# Side-chain replacements in a minibinder against a SnoaL-like protein

Target, a SnoaL-like domain-containing protein from Chloroflexota: MRPSLAWALILLLLPAGCAGRPDDRAAILDLLRQEAQGVVAQDLGALMVLWAEDAVVTDAAHTPDDPSDDLVWRGRDAIRDRYVHLVFPGGAKEAGPLDVRIEVRGDRATAWSTTHIGEEIAPGGDRWTFVRRGGRWLLESLTYNLEPPP

Starting minibinder, 70 residues: MSQKEFNARLQLRLRILRILMKLIPDASPDDIYYYVFLVMEYLKSIGKDRSEQVSQEELIEIVKEIVKSN

This is the structural model for those sequences.
């Protein structure tokens, strides 16, 4: 059976092998919103359920050519400690990713975002990865401070 | 507190953490985070609790002194 022109056009509009389902993108965006809301509320319980048990957070220090000065938090316990000791003391009043782009491939996904906090736009990029396990999407990694300083 | 101040203070805590990881790489996570707290409390007491208010050279010396003293 040959694909019709309409079928071929649909494939061209959705990249083959990279296309996600619409509910996947919505679920991932909702995860990012829940993380932002949990940071503002300092709701550790709501935050920790979003992360895969083997998740990793990396601060790349705006040094993409030198990963040796990266800070790395491996696993839920380390990520919890990062929220408690580094994130929460700042008392964020607003949070949320900006300019989110999401690519889904099967049970994995990547998102890129920027941080716009208050009157400041942080030019450094954030890269999130996601994994679907047991029918739900989880945060697998966050790498931030990706851009070199201007 | 403003988001600008949140960012500046978070960046300062991250700079302190980087120094500690190099200075005392064998310390427990609990000890490292306690030193971050101690350094931040000192910096607050001298009015230098935002990242742009303290040079890297000055910050390294403050961290070294607090680790030595505790």
């Amino acid at each position: 059976m040959r694909p019709s022109l309409a079928w071929a056009l649909i494939l061209l509009l959705l990249p083959a092998g990279c296309a996600g389902r619409p509910d996947d993108r919505a679920a991932i965006l909702d995860l990012l919103r829940q993380e932002a809301q949990g940071v503002v509320a300092q709701d550790l319980g709501a935050l920790m359920v979003l992360w895969a048990e083997d998740a990793v957070v990396t601060d790349a220090a705006h040094t993409p050519d030198d990963p040796s000065d990266d800070l790395v938090w491996r696993g839920r316990d380390a990520i919890r400690d990062r929220y408690v000791h580094l994130v929460f003391p700042g008392g964020a009043k607003e949070a949320g990713p900006l300019d989110v782009r999401i690519e889904v491939r099967g049970d994995r996904a990547t998102a890129w975002s920027t941080t716009h906090i208050g009157e400041e736009i942080a030019p450094g990029g954030d890269r999130w990865t996601f994994v679907r396990r047991g029918g739900r999407w989880l945060l697998e990694s966050l790498t931030y401070n990706l851009e070199p300083p201007p | 507190m403003s988001q600008k101040e949140f960012n500046a203070r978070l960046q300062l805590r991250l700079r302190i953490l980087r120094i500690l990881m190099k200075l005392i790489p064998d310390a427990s996570p609990d000890d490292i985070y306690y030193y971050v707290f101690l350094v931040m409390e000192y910096l607050k007491s001298i009015g230098k609790d935002r990242s742009e208010q303290v040079s890297q050279e000055e910050l390294i010396e403050i961290v070294k002194e607090i680790v030595k003293s505790n």

The target site combines hydrophobic residues (L71, W73, L86, V87, Y144), acidic ones (D59, D66, D69, D81) and loops around G90 and I117. The binder meets it mainly through helix 1, with Y33 reaching in from helix 2.

All structures and binding outcomes here are computed, not measured. Each mutant is compared with the parent, the best design so far, and its replacements carry forward only if it scores above that parent.

## Q3E/L10K/L17F

In helix 1, Q3 touches target E94, L10 target L86, and L17 target L71 and W73. The mutant scores below the parent. E3 hydrogen-bonds to the target's G96 backbone and F17 adds target L86, which K10 only grazes. Lysine's charge may suit this hydrophobic spot poorly.

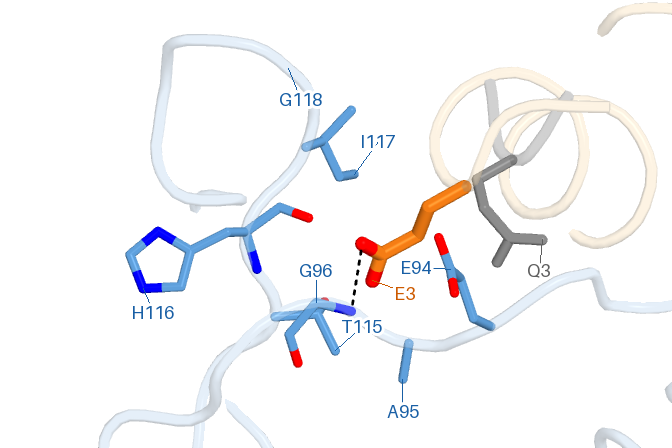
Q3E, with the old side chain gray, the new one orange, and target residues including E94 and G96 blue. Throughout, dashed lines are the polar contacts of just the one model drawn; some don't hold up in repeat predictions, and the text doesn't count them.

## Q11H/A27S

Q11 in helix 1 brushes target N145, while loop residue A27 makes no lasting contact. Predicted binding is stronger, and this mutant becomes the parent. H11 hydrogen-bonds to target E120 and S27 stays clear, making histidine the likelier contributor, though neither is tested alone.

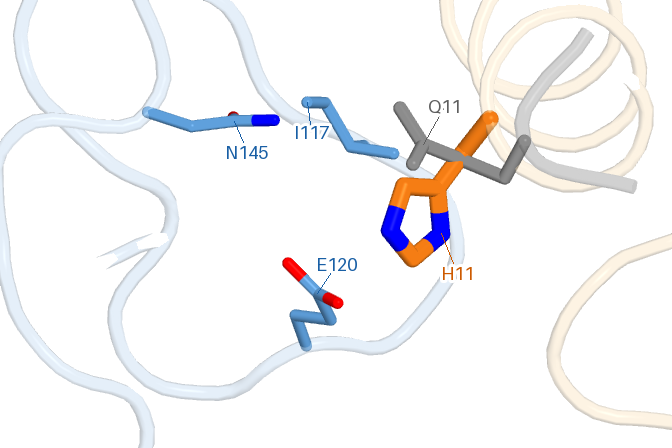
Q11H beside target I117, E120 and N145.

## H11N/R18N/E52K

H11 bonds to target E120, and loop residue E52 has no steady partner. R18, in helix 1, forms a salt bridge with target D59 and a hydrogen bond to the target's D69 backbone. The mutant scores far below the parent. No reliable complex emerges, perhaps because short, neutral asparagine cannot replace arginine among acidic residues.

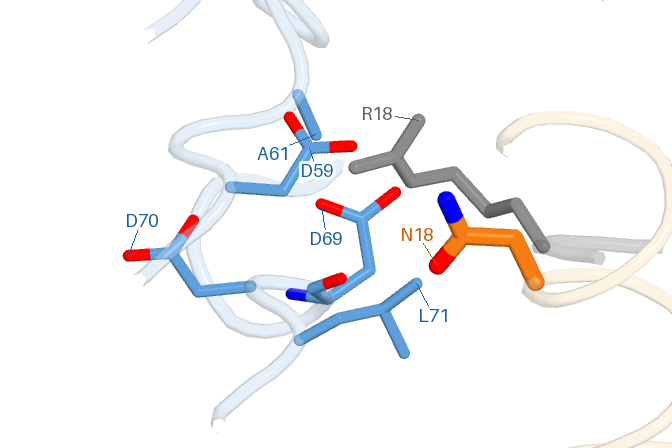
R18N near target D59, D69 and L71.

## F6Y/R18Y/Y33F

F6, in helix 1, lies against target V87, G90 and A92; R18 pairs with target D59; Y33 hydrogen-bonds to target W73. Predicted binding is far weaker, and the binder's placement is uncertain. Losing R18's charge and Y33's hydroxyl could each remove a polar anchor.

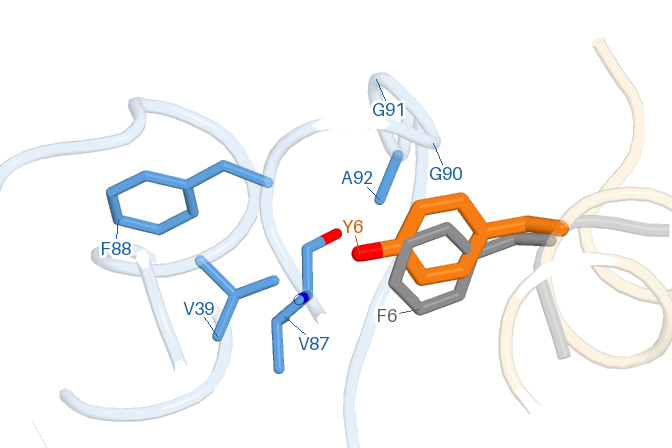
F6Y laid onto the parent's pose, near target V87, G90 and A92.

## V36G/E52Q

V36 in helix 2 grazes target L86, and E52 has no steady contact. This pair scores far below the parent. Q52 skims target G118 and E119, G36 loses contact, and binder R13 loses its hydrogen bond to the target's L86 backbone. Flexible glycine may loosen helix 2.

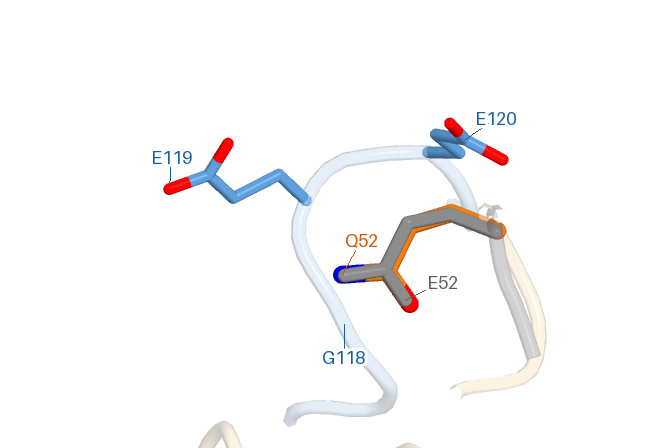
E52Q beside target G118, E119 and E120.

## L10W/L14A

L10 rests on target L86, and L14, a helical turn away, on target W73 and Y144. Predicted binding is much weaker. W10 reaches target L86, V87 and Y144, but A14 touches little, F6 leaves target V87, and R13 loses its backbone bond. Bulky tryptophan may displace its neighbors.

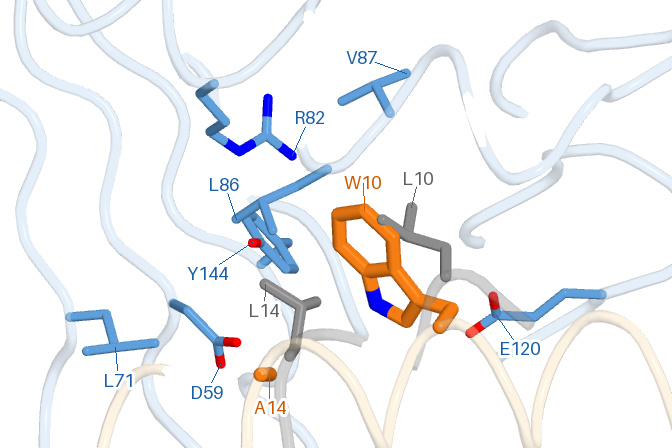
L10W/L14A among target L71, L86, V87 and Y144.

## H11E/E52P

H11 bonds to target E120, while E52 has no regular partner. The mutant scores below the parent. E11 touches target I117 and bonds to target N145, but sits near target D59, where like charges probably repel. P52 only skims the target, though proline could also strain its loop.

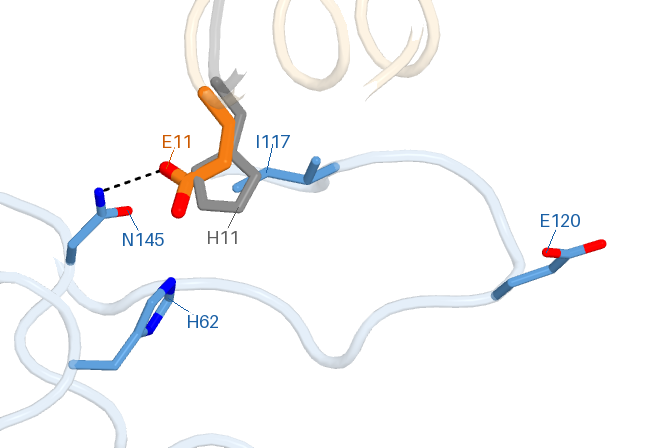
H11E near target I117, E120 and N145.

## F6Y/L10V

F6 contacts target V87, G90 and A92, and L10 contacts target L86. Predicted binding falls sharply. The binder shifts: Y6 trades target V87 for I117, V10 makes only faint contact, and R13's backbone bond disappears. Valine, shorter and less suited to helices, may seat helix 1 poorly.

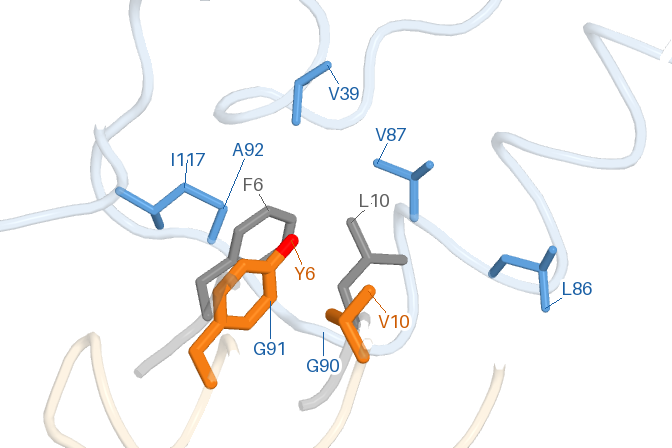
F6Y/L10V with target L86, V87, G90 and I117.

## R13K/R18M

R13 lies against target L86 and P89 and bonds to the former's backbone; R18 pairs with target D59. The result scores far below the parent, with no dependable bound structure. Lysine keeps the charge and methionine the length, but both lack arginine's branched hydrogen-bonding group, which may matter at either position.

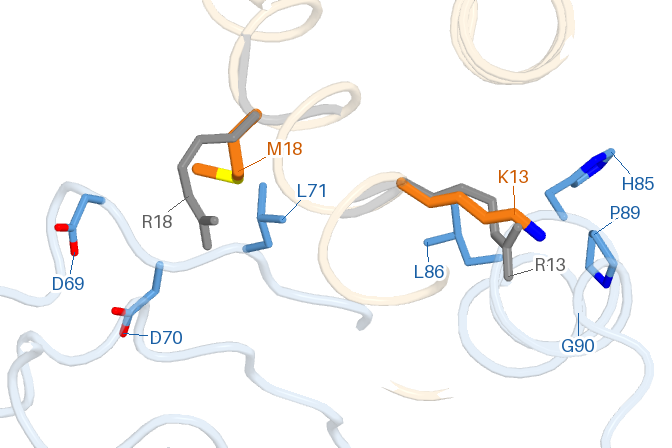
R13K/R18M laid onto the parent's pose, near target D69, L71, L86 and P89.

## F6Y/A8R/H11Q

F6 sits against target V87, G90 and A92, A8 in helix 1 has no steady contact, and H11 bonds to target E120. Predicted binding is weaker. Y6 adds a hydrogen bond to the target's V87 backbone, Q11 bonds to target N145 instead, and R8 stays free. These contacts do not clearly explain the loss.

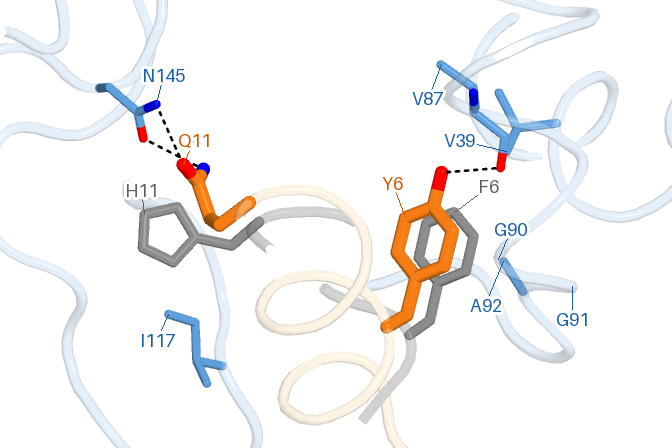
F6Y/H11Q near target V87, A92 and N145.

## N7I/R18V

N7, in helix 1, touches target I117 and bonds to the target's H116 backbone; R18 bridges to target D59. This mutant scores below the parent. I7 merely grazes its loop, and V18 retains only target L71. Neither side chain can hydrogen-bond, and the missing salt bridge is a plausible cost.

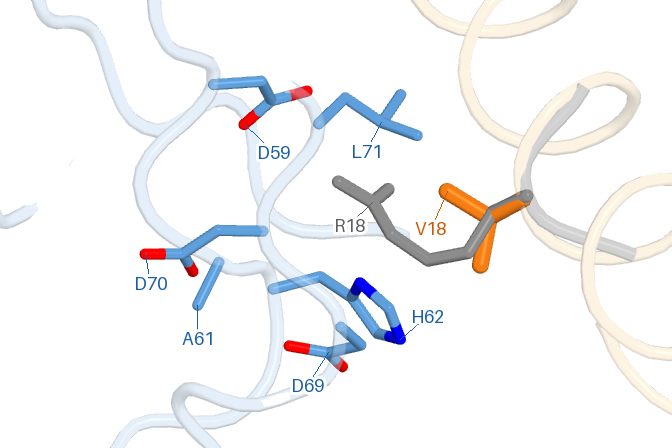
R18V beside target D59, D69 and L71.

## R18A/Y33D

R18 pairs with target D59, while Y33 bonds to target W73 and leans on target D81, H85 and L86. Predicted binding is far weaker, and no convincing complex forms. Alanine cannot make the salt bridge, and aspartate would put a negative charge near target D81.

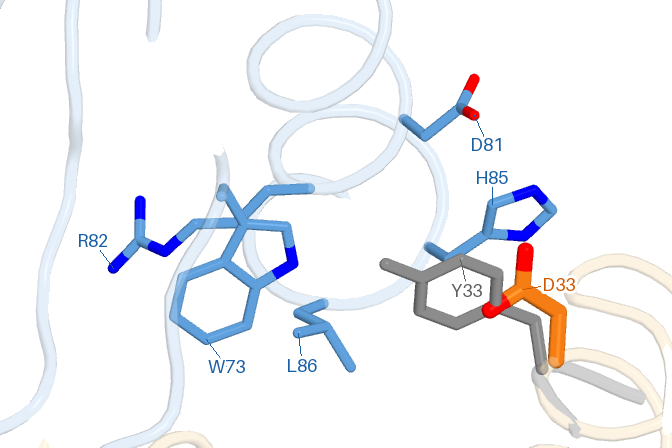
Y33D laid onto the parent's pose, with target W73, D81 and H85.

## M1N/K4W/N7L

At the binder's N-terminus, M1 touches target G90, K4 brushes target G118, and N7 bonds to the target's H116 backbone. The mutant scores about level with the parent, which stays. N1 loses contact, W4 covers target I117 and G118, and L7 meets target T115 and I117. Added nonpolar contact may offset the losses.

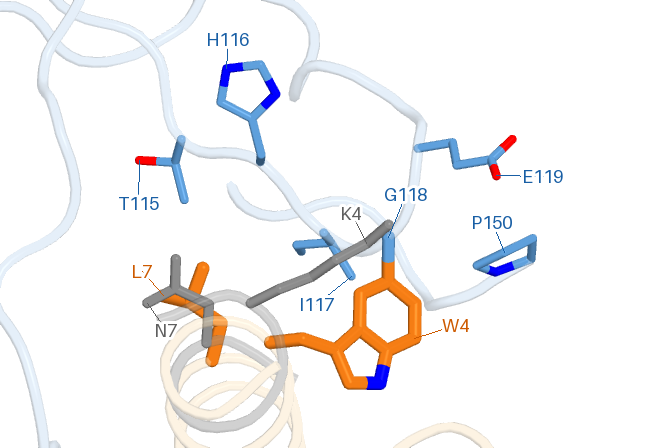
K4W/N7L against target T115, I117 and G118.

## A8S/S55T

Neither A8 nor loop residue S55 touches the target consistently. The mutant scores above the parent and takes its place. S8 just reaches target G118 and T55 remains apart, so the contacts leave the gain unexplained.

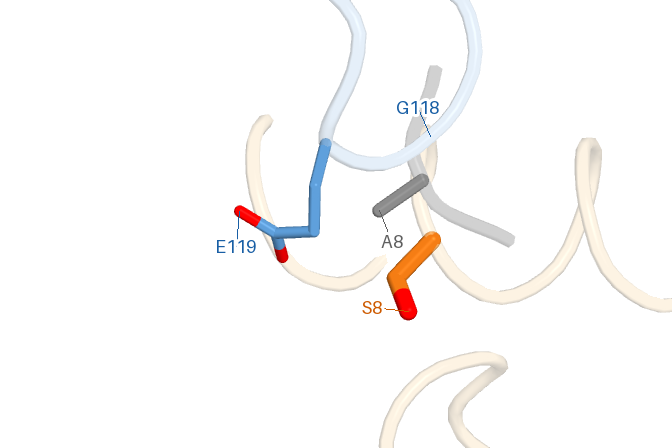
A8S near target G118 and E119.

## Q3K/Y33W

Q3 now bonds to the backbone of target K93 and E94, and Y33 to target W73. Predicted binding is much weaker, with no trustworthy placement. Tryptophan is larger than tyrosine and lacks its hydroxyl, so it may not fit, although K3 could share the blame.

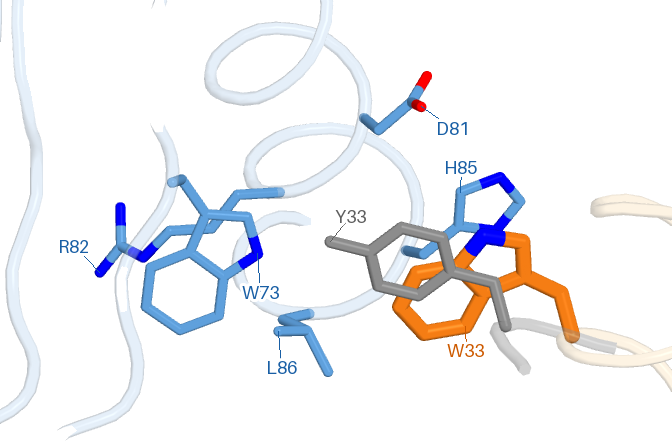
Y33W among target W73, D81, H85 and L86.

## H11E/L14R

In this parent, H11 rests on target I117 and G118, and L14 on target W73 and Y144. The pair scores far below the parent. R14 gains a salt bridge with target D59, but E11 disengages and R13 loses its backbone bond. A long, charged residue at 14 may unseat the helix.

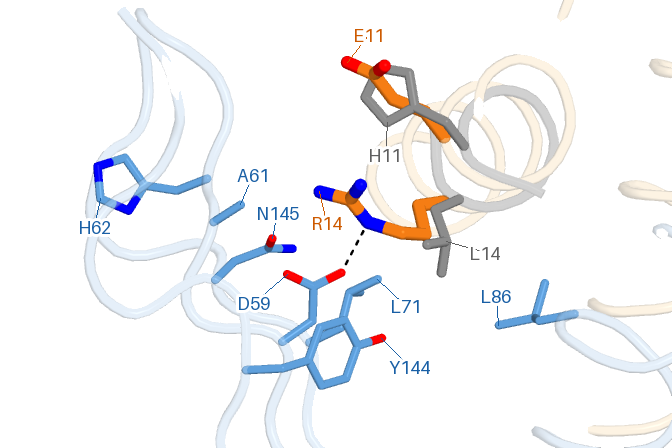
H11E/L14R near target D59, L86 and Y144.

## L14G/I32K/S51Q

L14 contacts target W73 and Y144; I32 in helix 2 and loop residue S51 have no steady partners. Predicted binding is stronger, giving a new parent. G14 makes only light contact, K32 stays free, and Q51 meets target I117. L10 leaves target L86, while M1 and Q3 gain hydrogen bonds to the backbone of target K93 and G96, respectively. Removing leucine may let helix 1 settle differently, but no replacement is isolated.

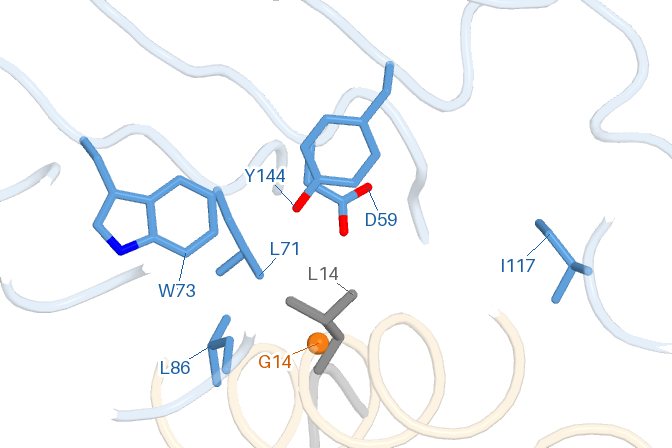
L14G with target L71, W73, L86 and Y144.

## L10A/K22R

L10 now touches target V87. K22, in helix 1, hydrogen-bonds to target T63 and forms salt bridges with target D66 and D69. The mutant scores far below the parent. R22 keeps the bridges but not the hydrogen bond, A10 scarcely reaches target L86, and R13 loses its bond to that residue. Alanine may be too small to support the helix here.

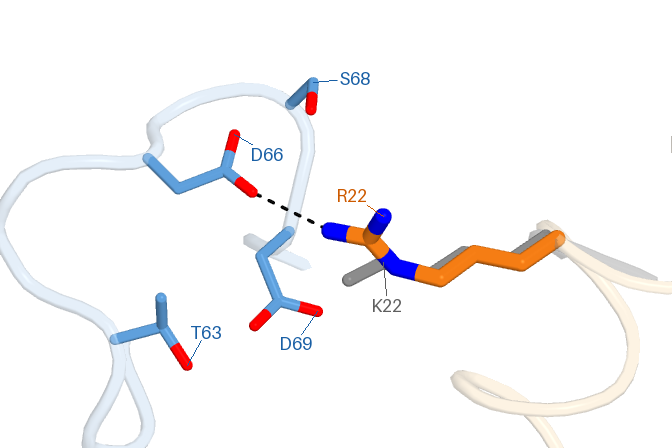
K22R beside target T63, D66 and D69.

## N7Q/G14Y/Y33V

N7 bonds to the target's H116 backbone, G14 skims target D59, L71 and L86, and Y33 bonds to target W73. Predicted binding is far weaker, and the complex cannot be modelled reliably. Tyrosine at 14 may crowd the interface, while valine at 33 lacks both ring and hydroxyl.

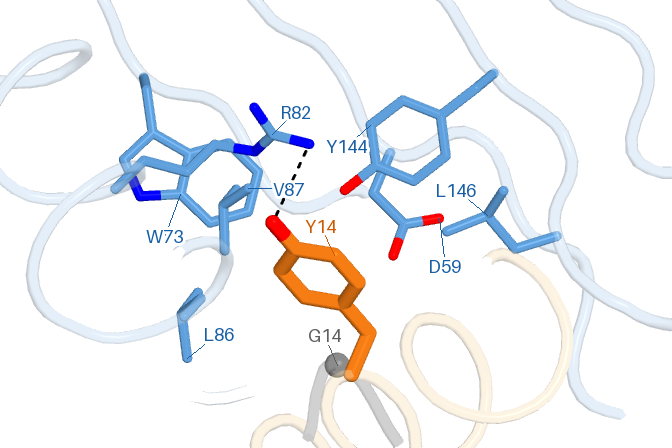
G14Y among target D59, W73, L86 and Y144.

## Q11H/A27S/A8S/S55T/L14G/I32K/S51Q

The best design combines these replacements and scores far above the starting one. Its interface is predicted with confidence, although binder D30 lies near the like charge of target D81.

Final sequence: MSQKEFNSRLHLRGRILRILMKLIPDSSPDDKYYYVFLVMEYLKSIGKDRQEQVTQEELIEIVKEIVKSN

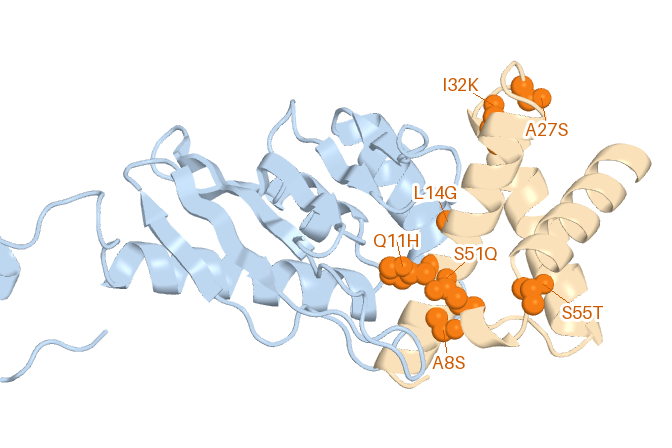
The final complex, with the target pale blue, the binder pale orange, and side chains that differ from the start as orange spheres.

## What this target wants from a binder

The predictions favor a helix with a hydrophobic middle and polar anchors around it. F6 and a medium-sized leucine at 10 cover target V87. R13 bonds to the backbone of target L86 and P89, and loss of the L86 bond repeatedly accompanies much weaker predicted binding. Positive R18 and K22 complement target D59, D66 and D69, while Q3, N7 and H11 hydrogen-bond to target loops. From helix 2, Y33 offers a hydroxyl to target W73 and a ring to target H85 and L86.

Position 14 accommodates leucine or, in the best design, glycine. The predictions disfavor mutants that replace L10, R13, R18 or Y33, or that put tyrosine at 6, glutamate at 11, arginine or tyrosine at 14, or glycine at 36. Because every mutant combines replacements, these single-position preferences remain inferences.